# Fitting a minibinder to the charged and oily surface of Cphy_2298

How can one small protein cover oily side chains while accommodating charged ones next door? Nonpolar groups tend to benefit from burial, whereas charges pay a price for leaving water. This site on UPF0297 protein Cphy_2298, from Lachnoclostridium phytofermentans, has both: an acidic cluster beside a hydrophobic stretch of helix.

Target sequence: MQEINNTQYFRVQKQPEIVVKDVIDIVYLALTEKGYNPVNQIVGYIMSGDPTYITNHRNARSLIMKVERDEILEELMHYYIDNHLKRR

Starting binder, 72 residues: SRKRAERRKAKAKRIIPILQEIIDAAKTPESEEIALAFMKAILAVFRDMGIPQSLIDDVQRRVRDFEARVAQ

All structures and binding outcomes here are computed, and none is measured experimentally. Each design is made from, and compared with, the best so far, called the baseline. Replacements are always in the binder, and target residues are identified as such.

## The first helix and the hydrophobic stretch

Q: What does Ile18→Gln + Ala25→Asn + Asp58→Glu do?

A: It ranks far worse than the start. Gln18 hydrogen-bonds to target Glu74 and His78 but gives up isoleucine's packing against target Met77. Asn25 stays on target Leu85, and position 58 has no lasting contact either way. A polar amide beside oily surface may be costly, though no replacement is isolated.

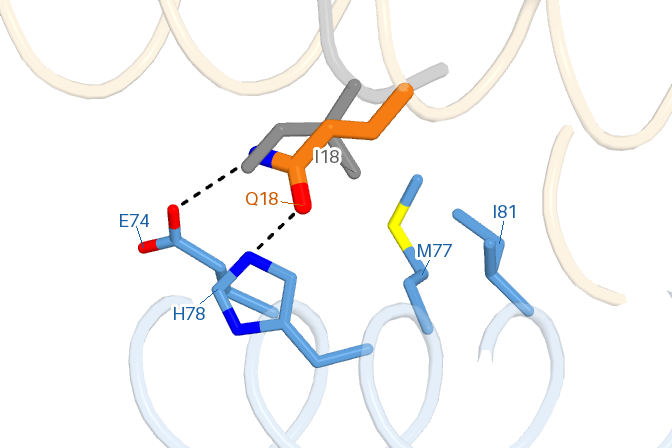
Ile18→Gln, with the old side chain gray, the new one orange, and target Glu74, Met77, His78 and Ile81 blue. The close-ups each come from a single predicted structure, whose polar contacts are dashed; the discussion ignores those that don't recur across predictions.

Q: How does Glu21→Phe fare?

A: Predicted binding is essentially unchanged. Glutamate rests on target Ile81 and forms a salt bridge with target Lys86. The ring lies against both and adds target Leu85, so extra packing may offset the lost charge pair.

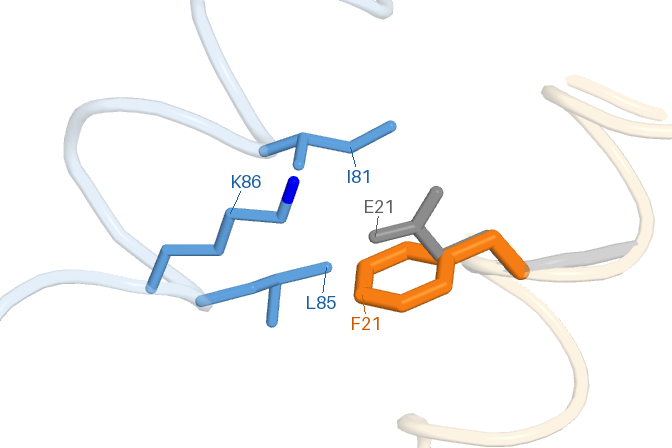
Glu21→Phe beside target Ile81, Leu85 and Lys86.

Q: What about Glu21→Val + Ala25→Asn + Ala44→Gln?

A: This design ranks about level with the baseline. The three positions still meet target Ile81, Leu85 and Met47, respectively. The bridge to target Lys86 disappears again, which suggests it is dispensable.

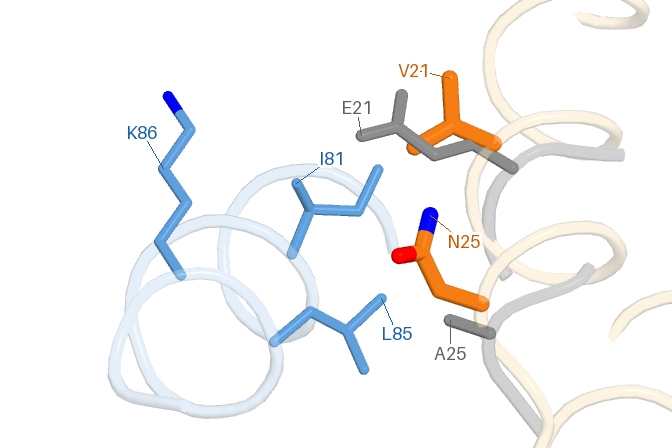
Glu21→Val + Ala25→Asn near target Ile81, Leu85 and Lys86.

## Around the acidic cluster and the second helix

Q: What follows from Arg8→His + Lys11→Arg + Ala41→Met?

A: The combination is predicted to improve binding slightly and becomes the baseline. His8 hydrogen-bonds to target Glu68 and Asp70, where Arg8 has no stable partner. Lys11 pairs with target Glu68, Asp70 and Glu71, while Arg11 both pairs with and lies against target Asp70, Glu71 and Glu74. Met41 keeps alanine's contact with target Leu73 and extends to target Val43, Ile46 and Met47. The gain could come from the polar network, the broader packing or both.

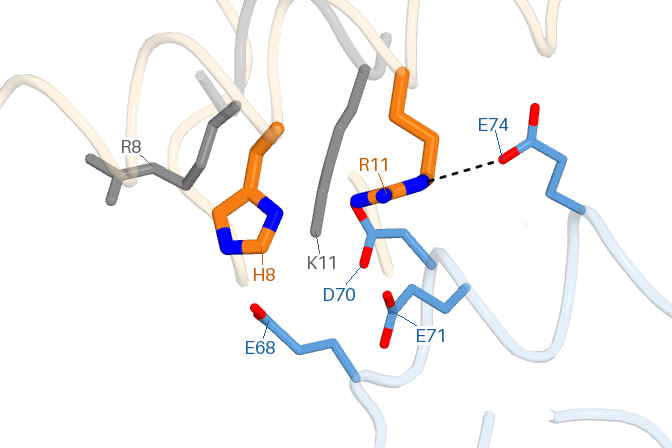
Lys11→Arg + Arg8→His with target Glu68, Asp70, Glu71 and Glu74.

Q: How does Arg7→Asn + Ile42→Leu compare?

A: It probably ranks worse. Asn7 loses arginine's salt bridge to target Glu68, while Leu42 keeps target Met77 and adds target Leu73. Removing a positive charge near the acids may outweigh that packing, but either replacement could be responsible.

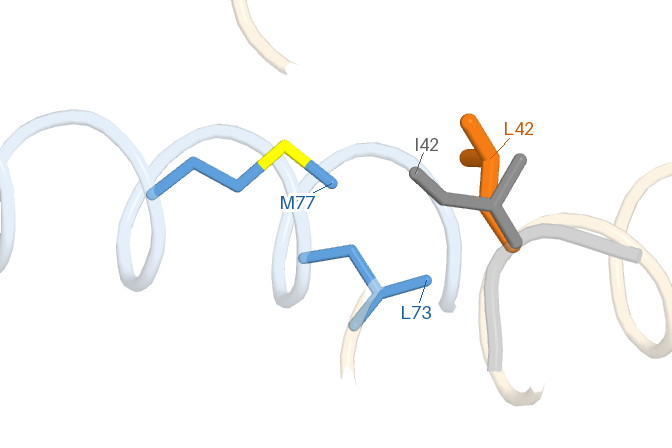
Ile42→Leu beside target Leu73 and Met77.

Q: What happens with Val45→Tyr?

A: The design is expected to be a weaker binder. Valine touches target Ile46, Arg69, Asp70 and Leu73, whereas tyrosine retains only the two charged neighbors. The ring is plausibly too large to settle against the nonpolar pair.

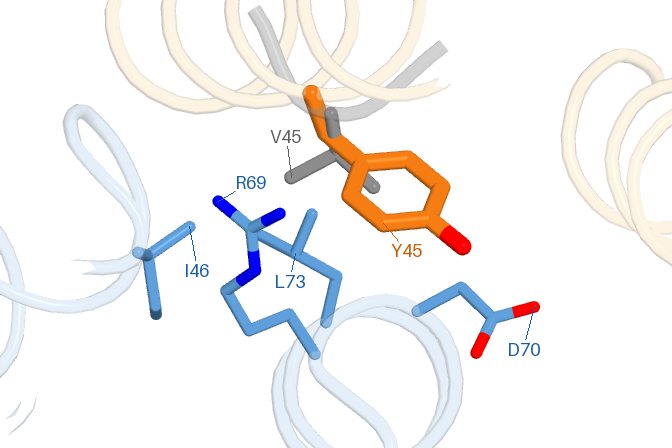
Val45→Tyr among target Ile46, Arg69, Asp70 and Leu73.

Q: What is the effect of Ile15→Arg?

A: It is computed to be strongly unfavorable. Isoleucine lies against target Glu74 and Met77. Arginine forms salt bridges with target Asp70 and Glu74 but leaves the methionine, and binder Arg7 and His8 lose contacts with the acidic cluster. The new charge pairs apparently cannot repay the lost hydrophobic packing and disturbed neighbors.

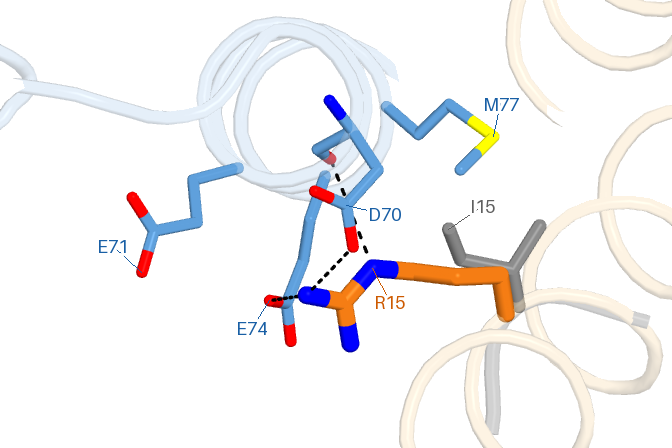
Ile15→Arg near target Asp70, Glu71, Glu74 and Met77, with the old binder overlaid on the new pose.

Q: Where does Arg11→Asn + Phe38→Val rank?

A: It ranks worse. Asn11 hydrogen-bonds to target Asp70 in place of arginine's spread of salt bridges. Val38 holds target Met77 but misses target Leu76 and Tyr80, which phenylalanine covers. Shorter reach at either position could explain the decline.

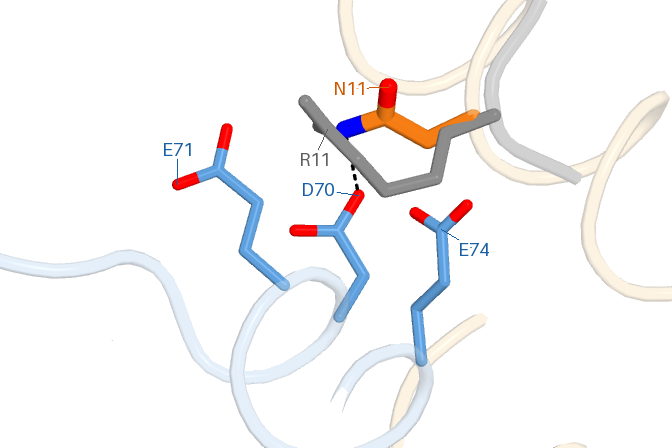
Arg11→Asn facing target Asp70, Glu71 and Glu74.

Q: What does Glu21→Trp do?

A: It is computed to be roughly neutral. Like phenylalanine, tryptophan exchanges the salt bridge for packing across target Ile81, Leu85 and Lys86. This position seems to accept very different side chains.

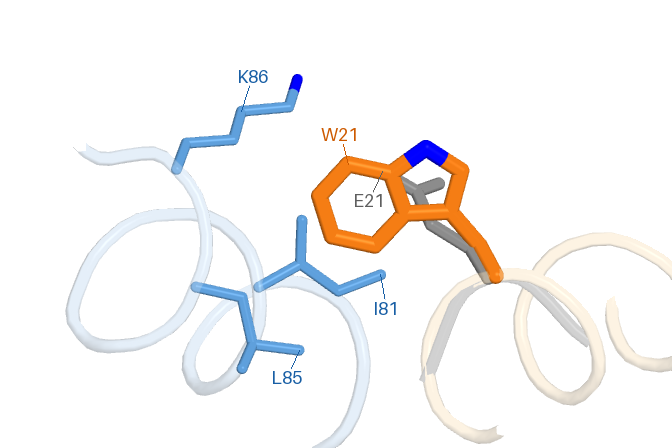
Glu21→Trp with target Ile81, Leu85 and Lys86.

Q: How does Arg7→His + Arg11→His + Met41→Tyr fare?

A: The trio is predicted to impair binding. His7 lets go of target Glu68, and His11 offers hydrogen bonds to target Asp70 and Glu74 instead of salt bridges. Tyr41 loses methionine's contact with target Ile46. Histidine is mostly uncharged at neutral pH and may complement the acids less well, although the tyrosine could also contribute.

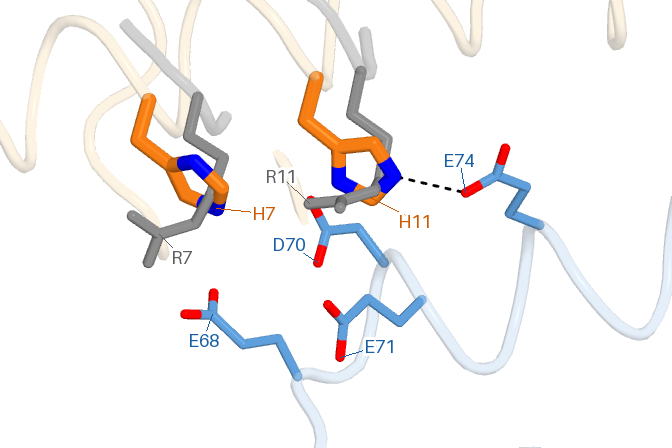
Arg11→His + Arg7→His near target Glu68, Asp70, Glu71 and Glu74.

Q: What about Met49→Arg?

A: The ranking hardly moves. Methionine rests against target Arg69 and Asp70, while arginine pairs with target Glu68 but approaches the positive charge of target Arg69. Attraction and repulsion may roughly cancel.

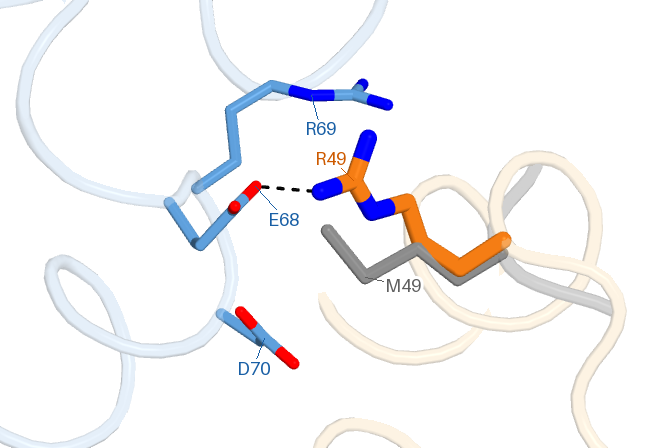
Met49→Arg beside target Glu68, Arg69 and Asp70.

Q: What comes of Ile15→Met + Ile34→Val + Met41→Val?

A: A much weaker binder is expected. Yet Met15 keeps isoleucine's partners and adds target Leu73, Val34 stays on target Tyr80, and Val41 meets the same residues as methionine. Some contacts shift elsewhere, including a lost bridge from binder Arg11 to target Glu71, but they do not readily explain so large a drop.

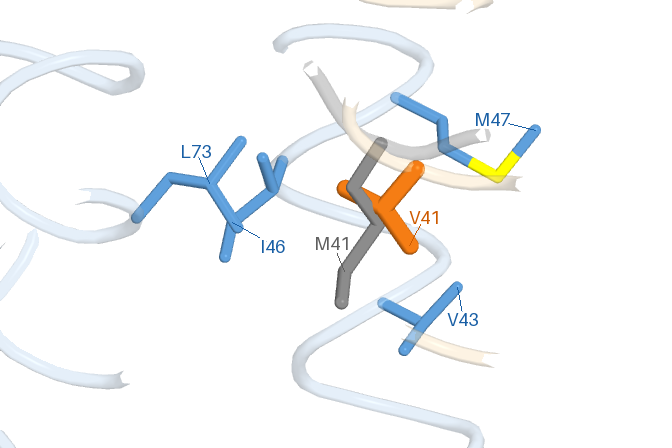
Met41→Val among target Val43, Ile46, Met47 and Leu73.

Q: How does Ala44→Ile compare?

A: It is computed to be probably unfavorable. Both side chains touch only target Met47, so the added bulk finds no new partner. Binder Met41 also loses target Val43, which may reflect crowding by the branched side chain.

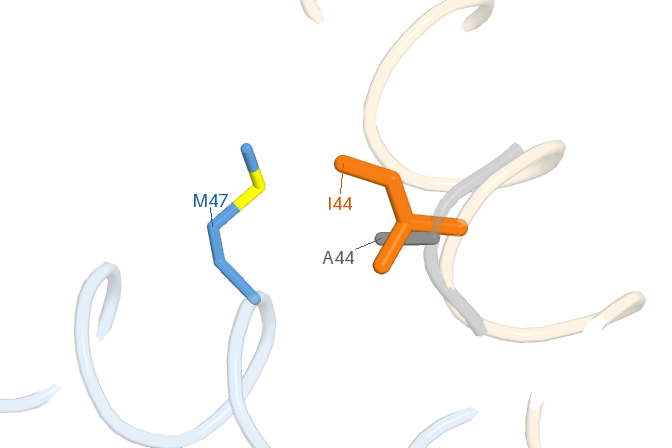
Ala44→Ile next to target Met47.

## The hydrophobic stretch and its borders

Q: What happens with Ile18→Leu + Leu19→Phe + Ser31→Gly?

A: This design ranks far worse. Leu18 adds target Ile81, Phe19 turns a glancing contact with target Met77 into packing, and position 31 still only grazes target Tyr80. However, binder Glu21 loses its packing against target Ile81, and binder Ile22 leaves target Tyr80. The ring might displace its neighbors, or glycine might loosen the second helix; this design cannot separate those possibilities.

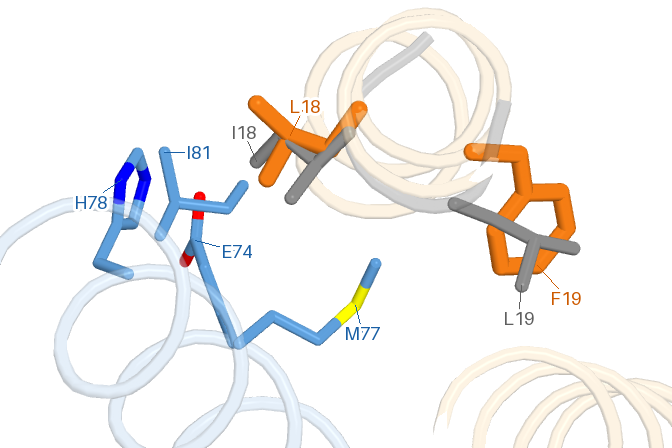
Ile18→Leu + Leu19→Phe with target Glu74, Met77, His78 and Ile81.

Q: What is the effect of Ile18→Phe + Ala25→Val?

A: Expected binding stays about the same. Phe18 adds target Glu74 and Ile81 to isoleucine's contacts with target Met77 and His78, while position 25 shifts from target Leu85 to His84. The wider coverage brings no evident net benefit.

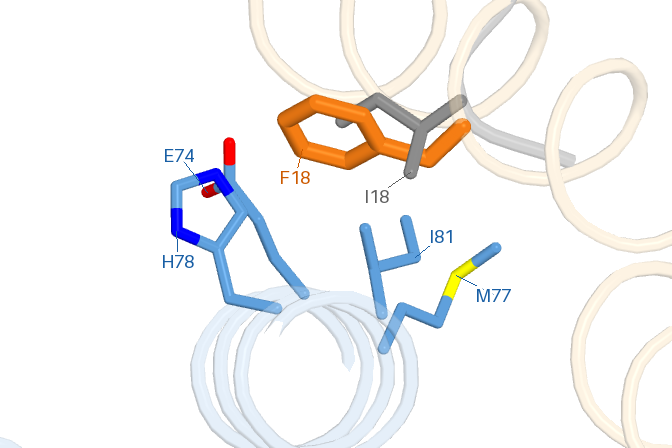
Ile18→Phe beside target Glu74, Met77, His78 and Ile81.

Q: How does Ile42→Leu + Asp48→Ile fare?

A: The pair is predicted to impair binding. Position 42 moves from target Met77 to Leu73, and Ile48 still touches target Arg69 but cannot form aspartate's salt bridge. Losing that pairing is a plausible cost, though Leu42 also appears in an earlier design that probably ranks worse.

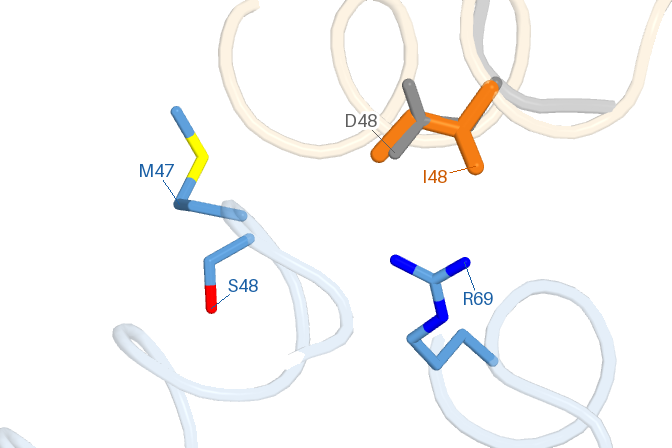
Asp48→Ile near target Met47, Ser48 and Arg69.

Q: What does Ser31→Glu do?

A: It is expected to give a stronger binder and is carried into the baseline. Serine only brushes target Tyr80, whereas glutamate lies against target His84 and Arg88, hydrogen-bonding to the first and forming a salt bridge with the second. Binder Ala25 also gains a backbone hydrogen bond with that arginine. This single replacement earns the credit, likely because its length and charge suit the target's tail, even though binder Lys27 now brings a like charge near target Arg88.

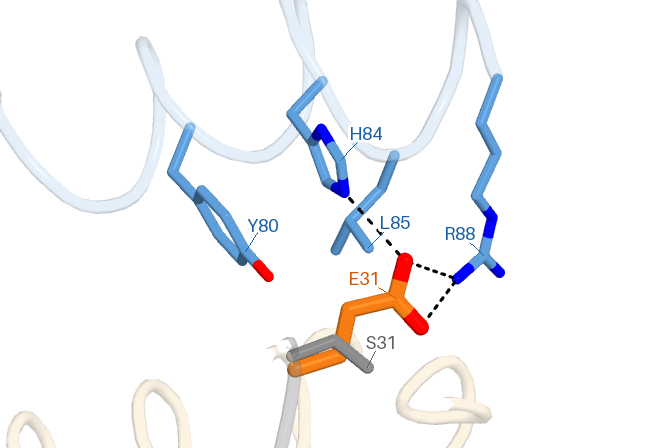
Ser31→Glu with target Tyr80, His84, Leu85 and Arg88.

Q: What follows from Ala25→Glu + Val45→Glu + Asp48→Thr?

A: The set is computed to be unfavorable. Glu25 gains a salt bridge to target Arg88. Glu45 gains one to target Arg69, but sits near the negative target Asp70 and abandons target Ile46 and Leu73. Thr48 loses aspartate's bridge to target Arg69. The lost packing echoes the tyrosine at position 45, although the cause is not isolated here.

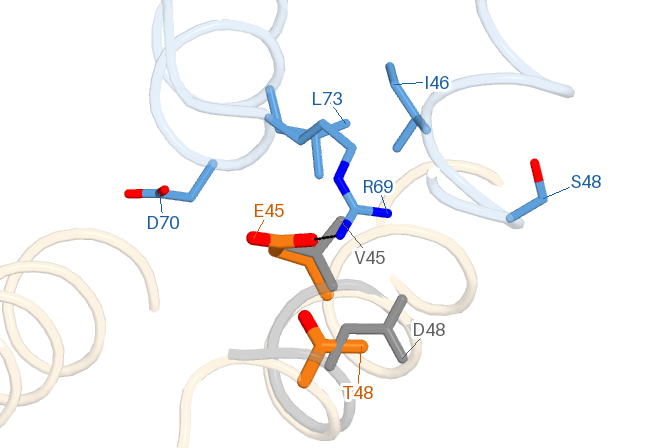
Val45→Glu + Asp48→Thr among target Ile46, Arg69, Asp70 and Leu73.

Q: Where does Ile18→Ala + Met49→Asn rank?

A: It ranks slightly better, and both replacements join the baseline. Ala18 only skims target Met77 and His78, where isoleucine packs, and Asn49 largely withdraws from target Arg69 and Asp70. Elsewhere, binder Phe38 gains target Leu73, and binder Arg11 switches a salt bridge from target Glu74 to Glu68. Smaller side chains may let the helices settle differently, but the local contacts do not explain the gain.

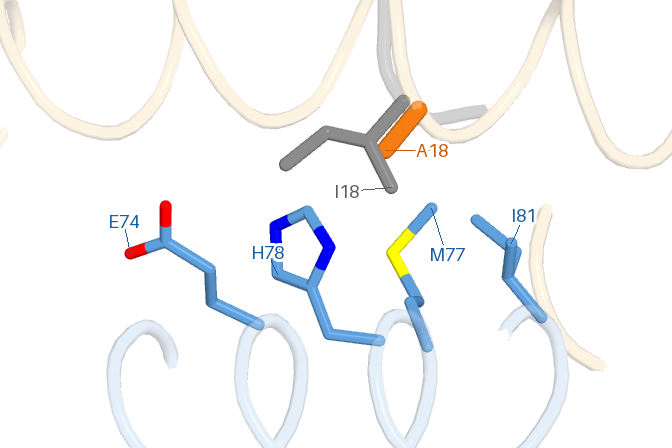
Ile18→Ala facing target Glu74, Met77, His78 and Ile81.

## The whole interface

The best design carries Arg8→His + Lys11→Arg + Ile18→Ala + Ser31→Glu + Ala41→Met + Met49→Asn. It ranks far better than the start, and its interface is predicted with confidence.

Final sequence: SRKRAERHKARAKRIIPALQEIIDAAKTPEEEEIALAFMKMILAVFRDNGIPQSLIDDVQRRVRDFEARVAQ

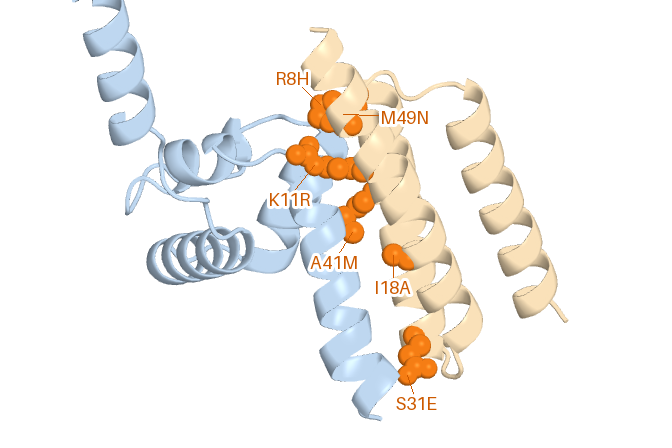
The final complex, with the target pale blue, the binder pale orange and the side chains that differ from the start as orange spheres.

The predictions favor a nonpolar center with complementary charges around it. In the center, binder Ile15, Ile22, Phe38 and Ile42 gather around target Met77, while binder Met41 and Val45 cover target Ile46 and Leu73. Single replacements support a branched hydrophobic residue at 15 and a compact one at 45. Support for aromatic Phe38 and long, flexible Met41 comes only from combined replacements.

At one end, the favored designs present Arg7, Arg11 and Arg14 to the target's acids, with His8 supplying a hydrogen bond and Asp48 pairing with target Arg69. At the other, binder Glu31 reaches target His84 and Arg88, the clearest individual gain. Position 21 tolerates acidic or aromatic side chains, and positions 18 and 49 appear not to need bulk.

The predictions argue against arginine at 15, tyrosine at 45 and probably isoleucine at 44. Less directly, they discourage removing positive charge opposite the acidic cluster. A new salt bridge looks most useful when it extends the edge of the interface and leaves the central packing intact.